The target is an XRE family transcriptional regulator from Bacteroidota: MNGKKKSKEPKTLLEDQQEIIQKIGDRIKELRISQGHTSSEKFAFENEIDRAQYGRYERGTDMRISTLVRVLRALNIDIETFFSEGFKDKK

The starting binder is a nanobody (VHH), numbered sequentially along its chain: QVQLVESGGGLVQSGDSLRLSCTASGRIFSSFYMGWYRQAPGKRRELVADITITGRTFYADSVKGRFTISRDNTKDTVYLQMNSLKPEDTAVYYCNAADTDEDASYWGKGTQVTVSS

Here is the predicted structure of the unmutated complex.
């Protein structure tokens, strides 16, 4: 019987994927603070980004590339500059 | 469409424990980021605890060590175990959920927790 209830287990992130996602979140937070936006909730509201979700992005949750682009636009930074610092692997 | 229903709030004494539950309906629960927020009278809503779809947890400093967030995907439910409650924990507690496929999140209606000394 192939009619079993569809089960969707949580996606398992590889350790290196989670590391990069965390670095993205950390840099987003760093940039917001450096621009003088001390309240993440106010920053998200002013840029029409869900307040709870924005907090999750800064804490290192996965997001769509389109969501990242929206966040980078709110931070007034292009994608090349955003990735230019803080993402080099230590070998 | 996602509906969130919180339960387990009430009046307790300082030092007591209380367990909040939030049950989600409408979509596959295991794909949701889930969290607990609270709002005391005259104060801004603040994060209490959050849990990712991969099971990573985050806590506000004020509750770390006393509160534990957990989820049971078989019951479509997220829990907040609150131990060593203090009067400053008095607030309306809200559940929040978001699917990985959405930019927006969903809020429950809240459950009141009152801690008397």
């Amino acid at each position: 019987m192939n009619g079993k209830k569809k089960s969707k287990e949580p996606k398992t992130l590889l350790e290196d994927q989670q590391e990069i996602i965390q670095k993205i979140g950390d840099r987003i937070k760093e940039l917001r603070i450096s621009q003088g936006h001390t309240s993440s909730e106010k920053f998200a509201f002013e840029n029409e980004i869900d307040r709870a979700q924005y907090g999750r992005y800064e804490r290192g949750t996965d997001m769509r590339i389109s969501t990242l682009v929206r966040v980078l636009r709110a931070l007034n930074i292009d994608i090349e500059t955003f990735f230019s610092e803080g993402f080099k692997d230590k070998k | 469409q996602v509906q969130l229903v919180e339960s387990g709030g009430g009046l307790v004494q300082s030092g007591d424990s209380l367990r909040l539950s939030c049950t989600a309906s409408g979509r596959i629960f295991s794909s949701f980021y889930m969290g607990w927020y609270r709002q005391a009278p005259g104060k801004r809503r603040e994060l209490v605890a959050d849990i990712t779809i991969t099971g990573r947890t985050f806590y506000a400093d004020s509750v770390k060590g006393r509160f534990t967030i957990s989820r049971d995907n078989t019951k479509d439910t997220v829990y907040l175990q609150m131990n060593s409650l203090k009067p400053e924990d008095t607030a309306v507690y809200y559940c929040n959920a978001a699917d990985t496929d959405e930019d927006a999140s969903y809020w429950g209606k809240g459950t009141q927790v009152t801690v008397s000394s």

The site spans helices and loops of the target and is rich in arginine. From CDR1 and CDR2, binder Y33 rests on target R56 and T61, binder D50 forms salt bridges with target R56 and R59, and binder F58 lies against target R59. CDR3 reaches target D50, Q53, R56, R64, T67 and R70, while framework residues cover target A52.

All structures and outcomes here are computed rather than measured, with each effect judged by comparing predicted interfaces. Each round mutates the parent, meaning the best design so far.

## Round 1

With M34D and T100Y, the nanobody is predicted to bind about as well as before. In CDR3, Y100 gains a hydrogen bond and packing with target D62, where threonine had no stable contact, while binder position 34 only grazes target R56 either way. The added contacts bring no net gain, so the starting design remains the parent.

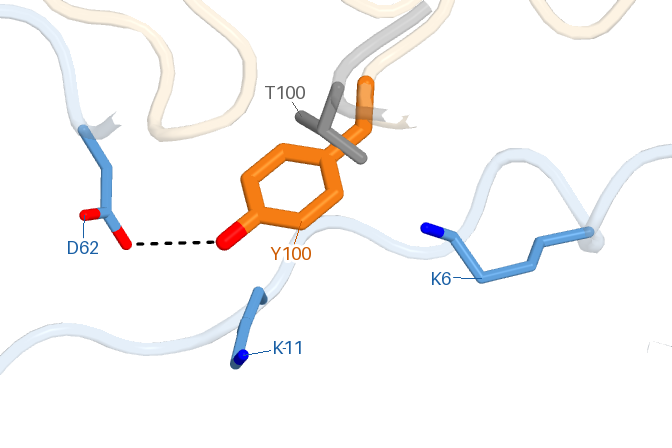
T100Y is shown with the old side chain in gray, the new one in orange, and target K6, K11 and D62 in blue. Here and below, any dashes link polar atoms that lie close in one sampled model; some don't hold up in repeat predictions, and the text doesn't count them.

## Round 2

I28F with S105G is predicted to bind worse and is dropped. Binder S105 hydrogen-bonds to target D50 through both backbone and side chain, and glycine keeps neither bond. That loss probably outweighs the gains, which include F28 in CDR1 meeting target K8.

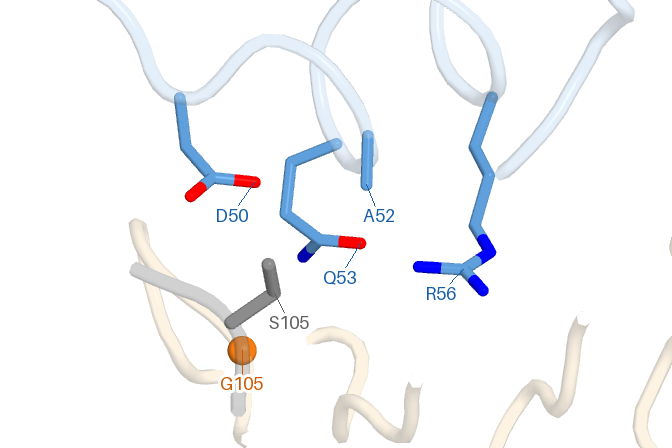
S105G is shown with target D50, A52, Q53 and R56.

## Round 3

S30G, Y33K and D50E make predicted binding far worse. The variant cannot be placed reliably, so its contacts are unknown. Lysine replaces a ring lying on target R56 and might repel that arginine, though the longer acid at binder position 50 could also contribute.

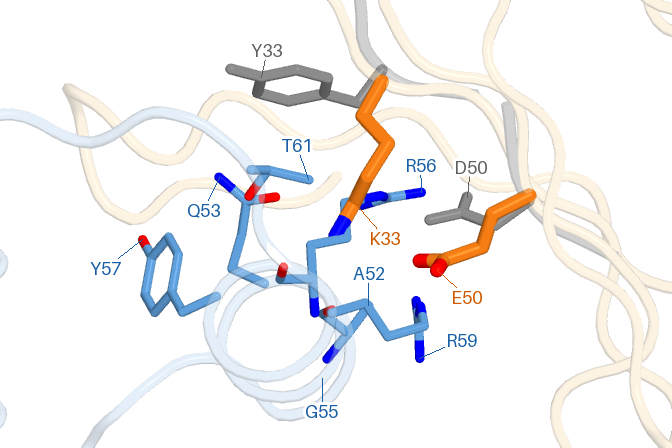
Y33K and D50E are overlaid on the parent's pose near target R56, R59 and T61.

## Round 4

The pair G35L and N96H is predicted to bind far worse, and its placement is uncertain. In the parent, N96 hydrogen-bonds to target R56 and G35 sits at that arginine's edge. Larger side chains may leave it too little room.

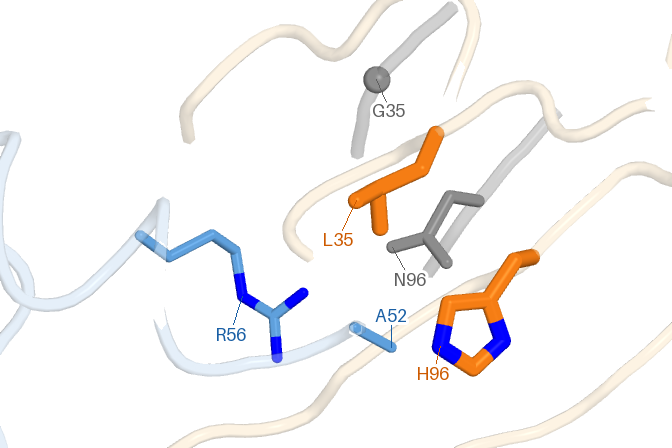
N96H and G35L appear beside target A52 and R56.

## Round 5

Carrying D99S and A104R, the nanobody is predicted to bind better and becomes the parent. Before and after, both CDR3 positions only brush target Q53, and position 104 also target D50, so their contacts do not explain the gain. One possibility is that a less negative CDR3 sits more comfortably near that target aspartate.

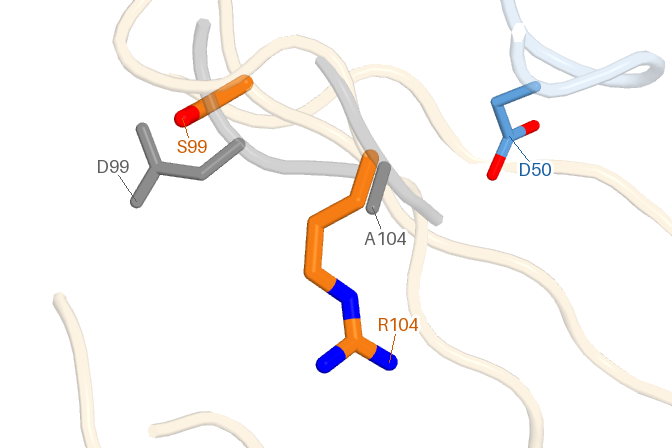
A104R and D99S are shown with target D50.

## Round 6

A98L and E102R give a variant predicted to bind far worse than the new parent, with no dependable docking. Binder A98 had fitted against target Q53, which also hydrogen-bonded to the backbone of binder E102. Leucine may crowd this spot, and the charge reversal may suit an arginine-rich site poorly.

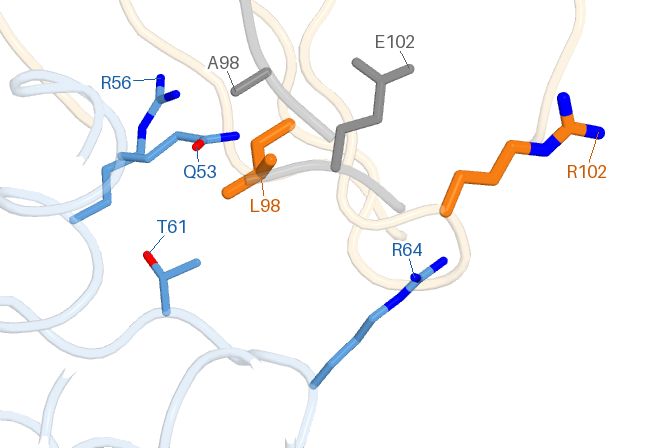
A98L and E102R appear with target Q53, R56, T61 and R64.

## Round 7

Predicted binding is far worse with F58W, D103Y and S105H. The parent's D103 forms salt bridges with target R64 and R70 and a hydrogen bond with target T67, while its S105 holds target D50. Bulky rings probably cannot reproduce this polar network, but the modelled complex is too uncertain to tell.

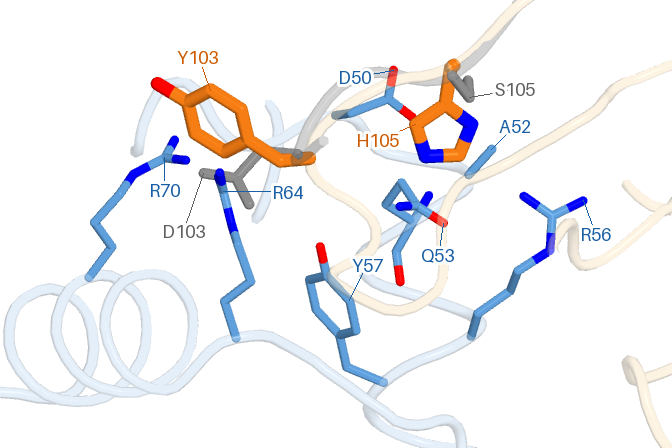
D103Y and S105H are overlaid on the parent's pose near target D50, R64 and R70.

## Round 8

Together, A98I and T100Q are predicted to bind far worse. Binder I98 still meets target Q53, but Q100 loses the contact that threonine makes with target D62 in this parent. Hydrogen bonds from binder E102 to target Q53 and from binder D103 to target T67 also disappear, suggesting a disturbance along CDR3.

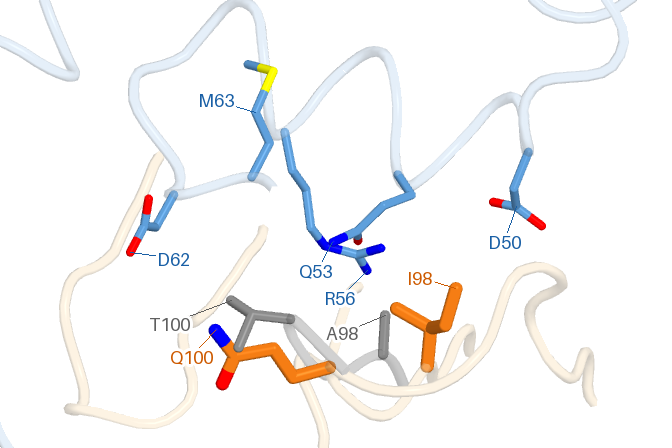
A98I and T100Q are shown with target Q53, R56, D62 and M63.

## Round 9

The A98Y and S105R variant is predicted to bind far worse and finds no convincing position on the target. Both mutations put large side chains where small ones sat against target Q53 and D50. Arginine could in principle pair with that aspartate, but may not fit as serine does.

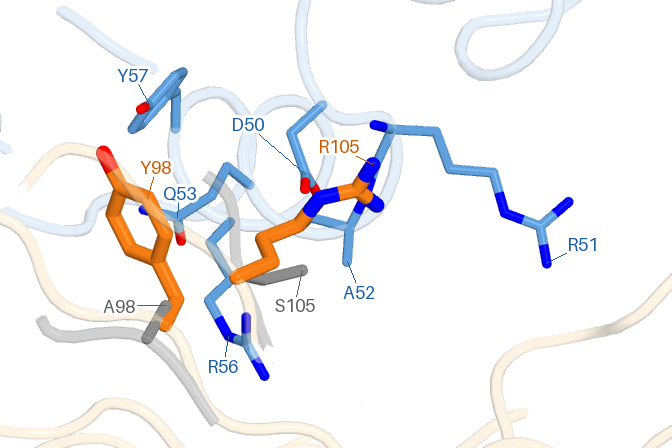
S105R and A98Y are overlaid on the parent's pose near target D50, Q53 and R56.

## Round 10

Combining A98Y, T100G and E102P leaves predicted binding far worse and the pose unresolved. Glycine removes the side chain that met target D62, and proline restricts a backbone that bonded to target Q53. Every variant enlarging binder position 98 has fared badly, which suggests tight space, although none changes it alone.

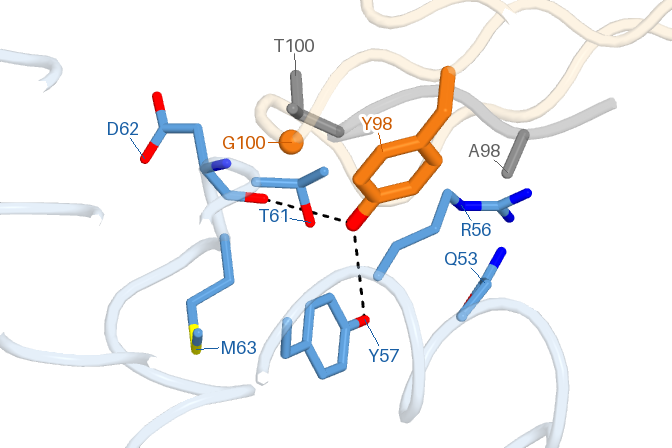
A98Y and T100G appear with target Q53, R56, D62 and M63.

## Round 11

With D50E and D101V, the design is predicted to bind worse. Binder E50 keeps the salt bridges to target R56 and R59 but no longer nestles against the latter. Binder V101 keeps the backbone hydrogen bond to target R64 while removing a negative charge beside it. Either change could account for the decline.

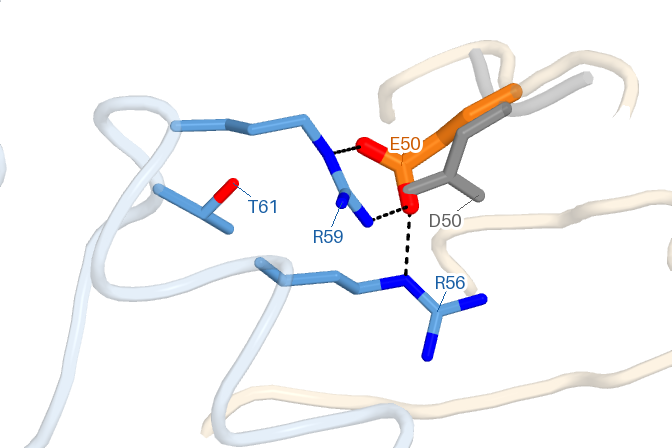
D50E is shown with target R56, R59 and T61.

## Round 12

Y33K, T52W and D103V yield far worse predicted binding, with no trustworthy pose. The variant gives up both the ring on target R56 and the acid paired with target R64 and R70. Tryptophan also adds bulk where threonine only skimmed target T61, so there are several plausible causes.

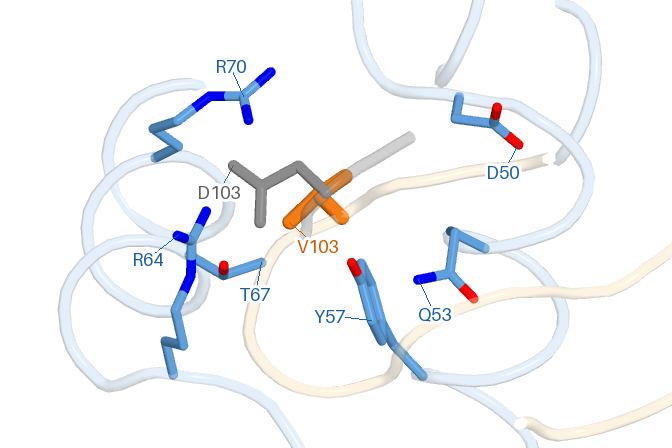
D103V is overlaid on the parent's pose near target R64, T67 and R70.

## Round 13

A design with F58I, N96S and D103G is predicted to bind far worse. Binder I58 still leans on target R59, but S96 loses the hydrogen bond to target R56, and G103 loses the links to target R64, T67 and R70. These missing polar contacts are the likeliest explanation.

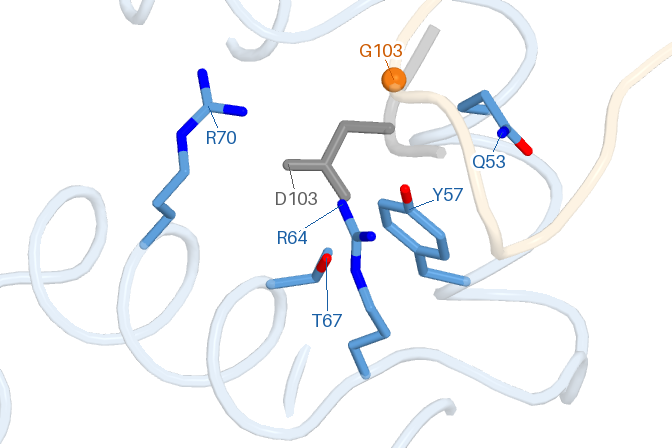
D103G appears with target Y57, R64, T67 and R70.

## Round 14

After Y33K, R56N and D101V, predicted binding is far worse and the binder's placement is doubtful. The parent's own R56, in CDR2, hydrogen-bonds to the backbone of target R59 and G60, which asparagine may be too short to reach. Lysine at binder position 33 is again a suspect, though never tested alone.

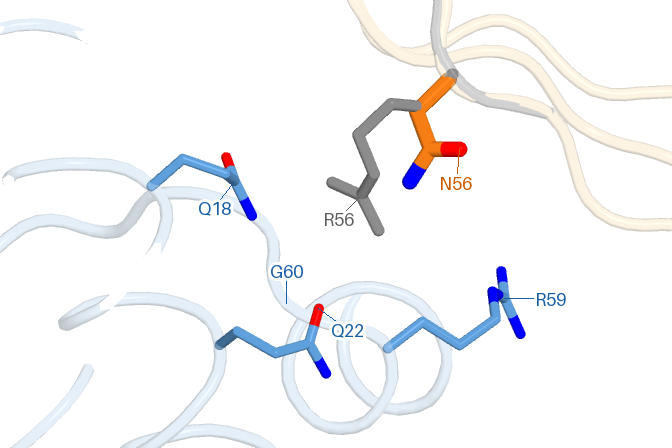
Binder R56N is overlaid on the parent's pose near target Q18, Q22, R59 and G60.

## Round 15

F32L, Y33A and A98G produce a design predicted to bind better, and all three pass into the new parent. Binder A33 still contacts target R56 but gives up target T61 and D62. Binder G98 only grazes target Q53 and R56, and position 32 makes no lasting contact either way.

Elsewhere, binder T100 now hydrogen-bonds to the backbone of target D62 and shifts its packing to target M63, and binder D103 adds a hydrogen bond to target Y57. Contacts from binder Y37 to target A52 and binder E102 to target Q53 are lost. Smaller side chains may let CDR3 settle differently, but no single mutation can be credited.

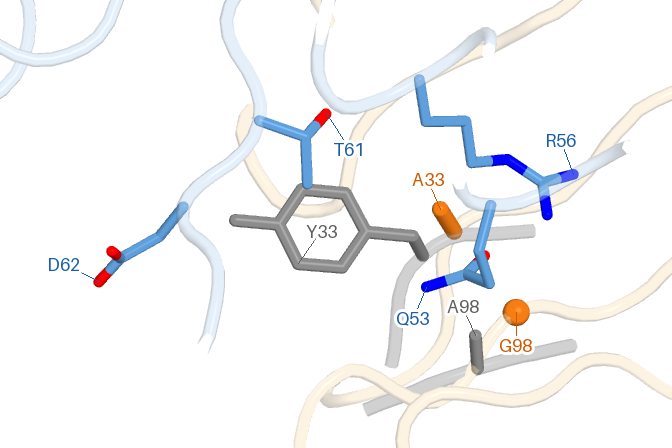
Y33A and A98G are shown with target Q53, R56, T61 and D62.

## Round 16

Against this parent, R56L, D103T and S105D are predicted to bind worse. Binder L56 trades hydrogen bonds to the target backbone for contact with target Q18, and T103 loses the salt bridge to target R70. Binder D105 gains hydrogen bonds to the backbone of target A52 and Q53, but puts a negative charge beside target D50. The new contacts apparently do not cover these costs.

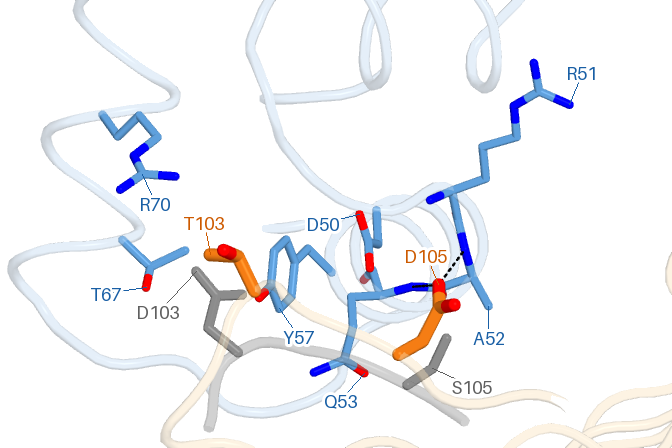
D103T and S105D appear with target D50, A52, Q53, T67 and R70.

## Round 17

The combination F58G, D101F and R104S is predicted to bind far worse. Glycine removes the ring that lay against target R59, a likely cost. Binder F101 retains the backbone bond to target R64 and S104 stays peripheral, yet the contacts that binder T100 and D103 gained in round 15 vanish.

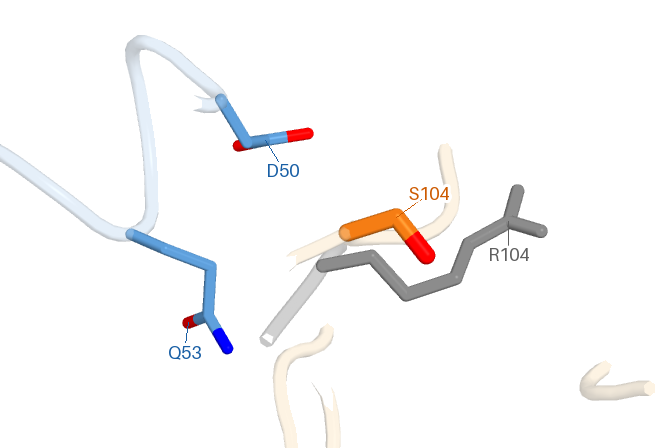
R104S is shown with target D50 and Q53.

## Round 18

T100S and S105L make predicted binding far worse. Binder L105 touches target D50, A52 and Q53 but forms neither of serine's hydrogen bonds, and S100 loses its predecessor's hold on target D62 and M63. The whole binder shifts, suggesting that these residues help set its position.

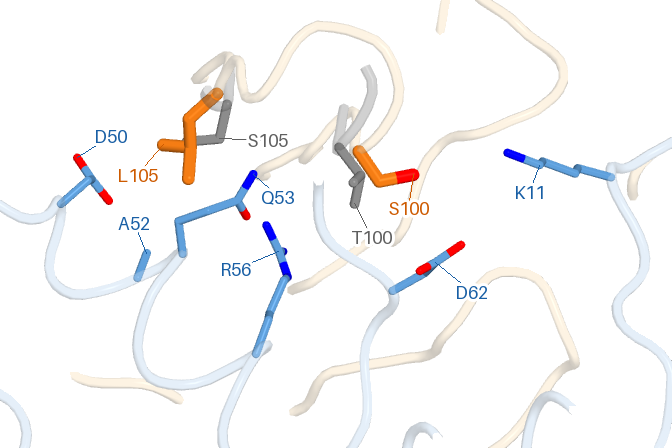
S105L and T100S are shown near target D50, A52, Q53 and D62, with the parent overlaid on the new pose.

## Round 19

With S31E, T54N and D101Y, predicted binding is essentially unchanged, and the parent stays. Binder E31 has no stable target contact, N54 just reaches target T12 and L13, and Y101 loses the backbone bond to target R64. Other CDR3 hydrogen bonds are gained at target Q53 and lost at target Y57 and D62, perhaps cancelling out.

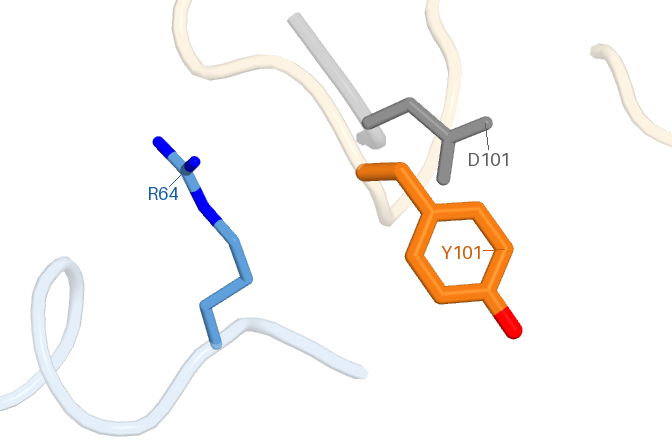
D101Y is shown with target R64.

## The resulting design

The best design comes from round 15 and carries F32L, Y33A, A98G, D99S and A104R. It is predicted to bind far better than the start, with a confidently modelled interface.

Its sequence is: QVQLVESGGGLVQSGDSLRLSCTASGRIFSSLAMGWYRQAPGKRRELVADITITGRTFYADSVKGRFTISRDNTKDTVYLQMNSLKPEDTAVYYCNAGSTDEDRSYWGKGTQVTVSS

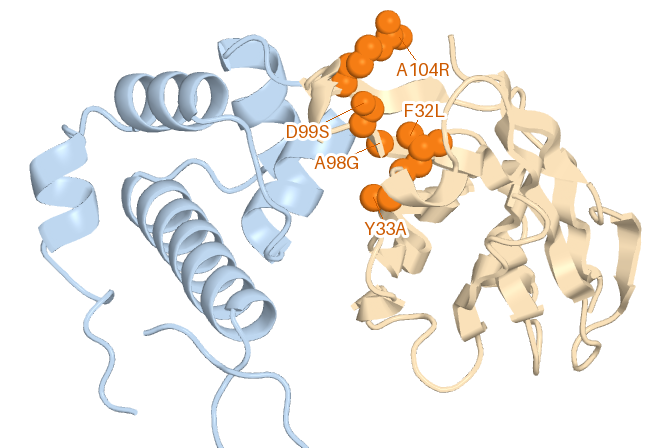
The final complex has the target in pale blue and the binder in pale orange, with side chains that differ from the start as orange spheres.

## What this target wants

The predictions favor short acids facing the target's arginines: binder D50 for target R56 and R59, and binder D103 for target R70, with hydrogen bonds to target Y57 and T67. They also favor compact polar residues, with binder N96 at target R56, binder T100 at target D62 and M63, and binder S105 at target D50. In CDR2, the favored design keeps the F58 ring against target R59 and its own long R56 reaching the target backbone.

Small residues are favored at binder positions 33 and 98, as is serine at 99 paired with arginine at 104. Because mutations always come in groups, each preference is an inference. On that basis, the predictions argue against bulk at binder position 98, lysine at 33, removing the acid at 103, and replacing the serine at 105, even when the substitute touches more of the target.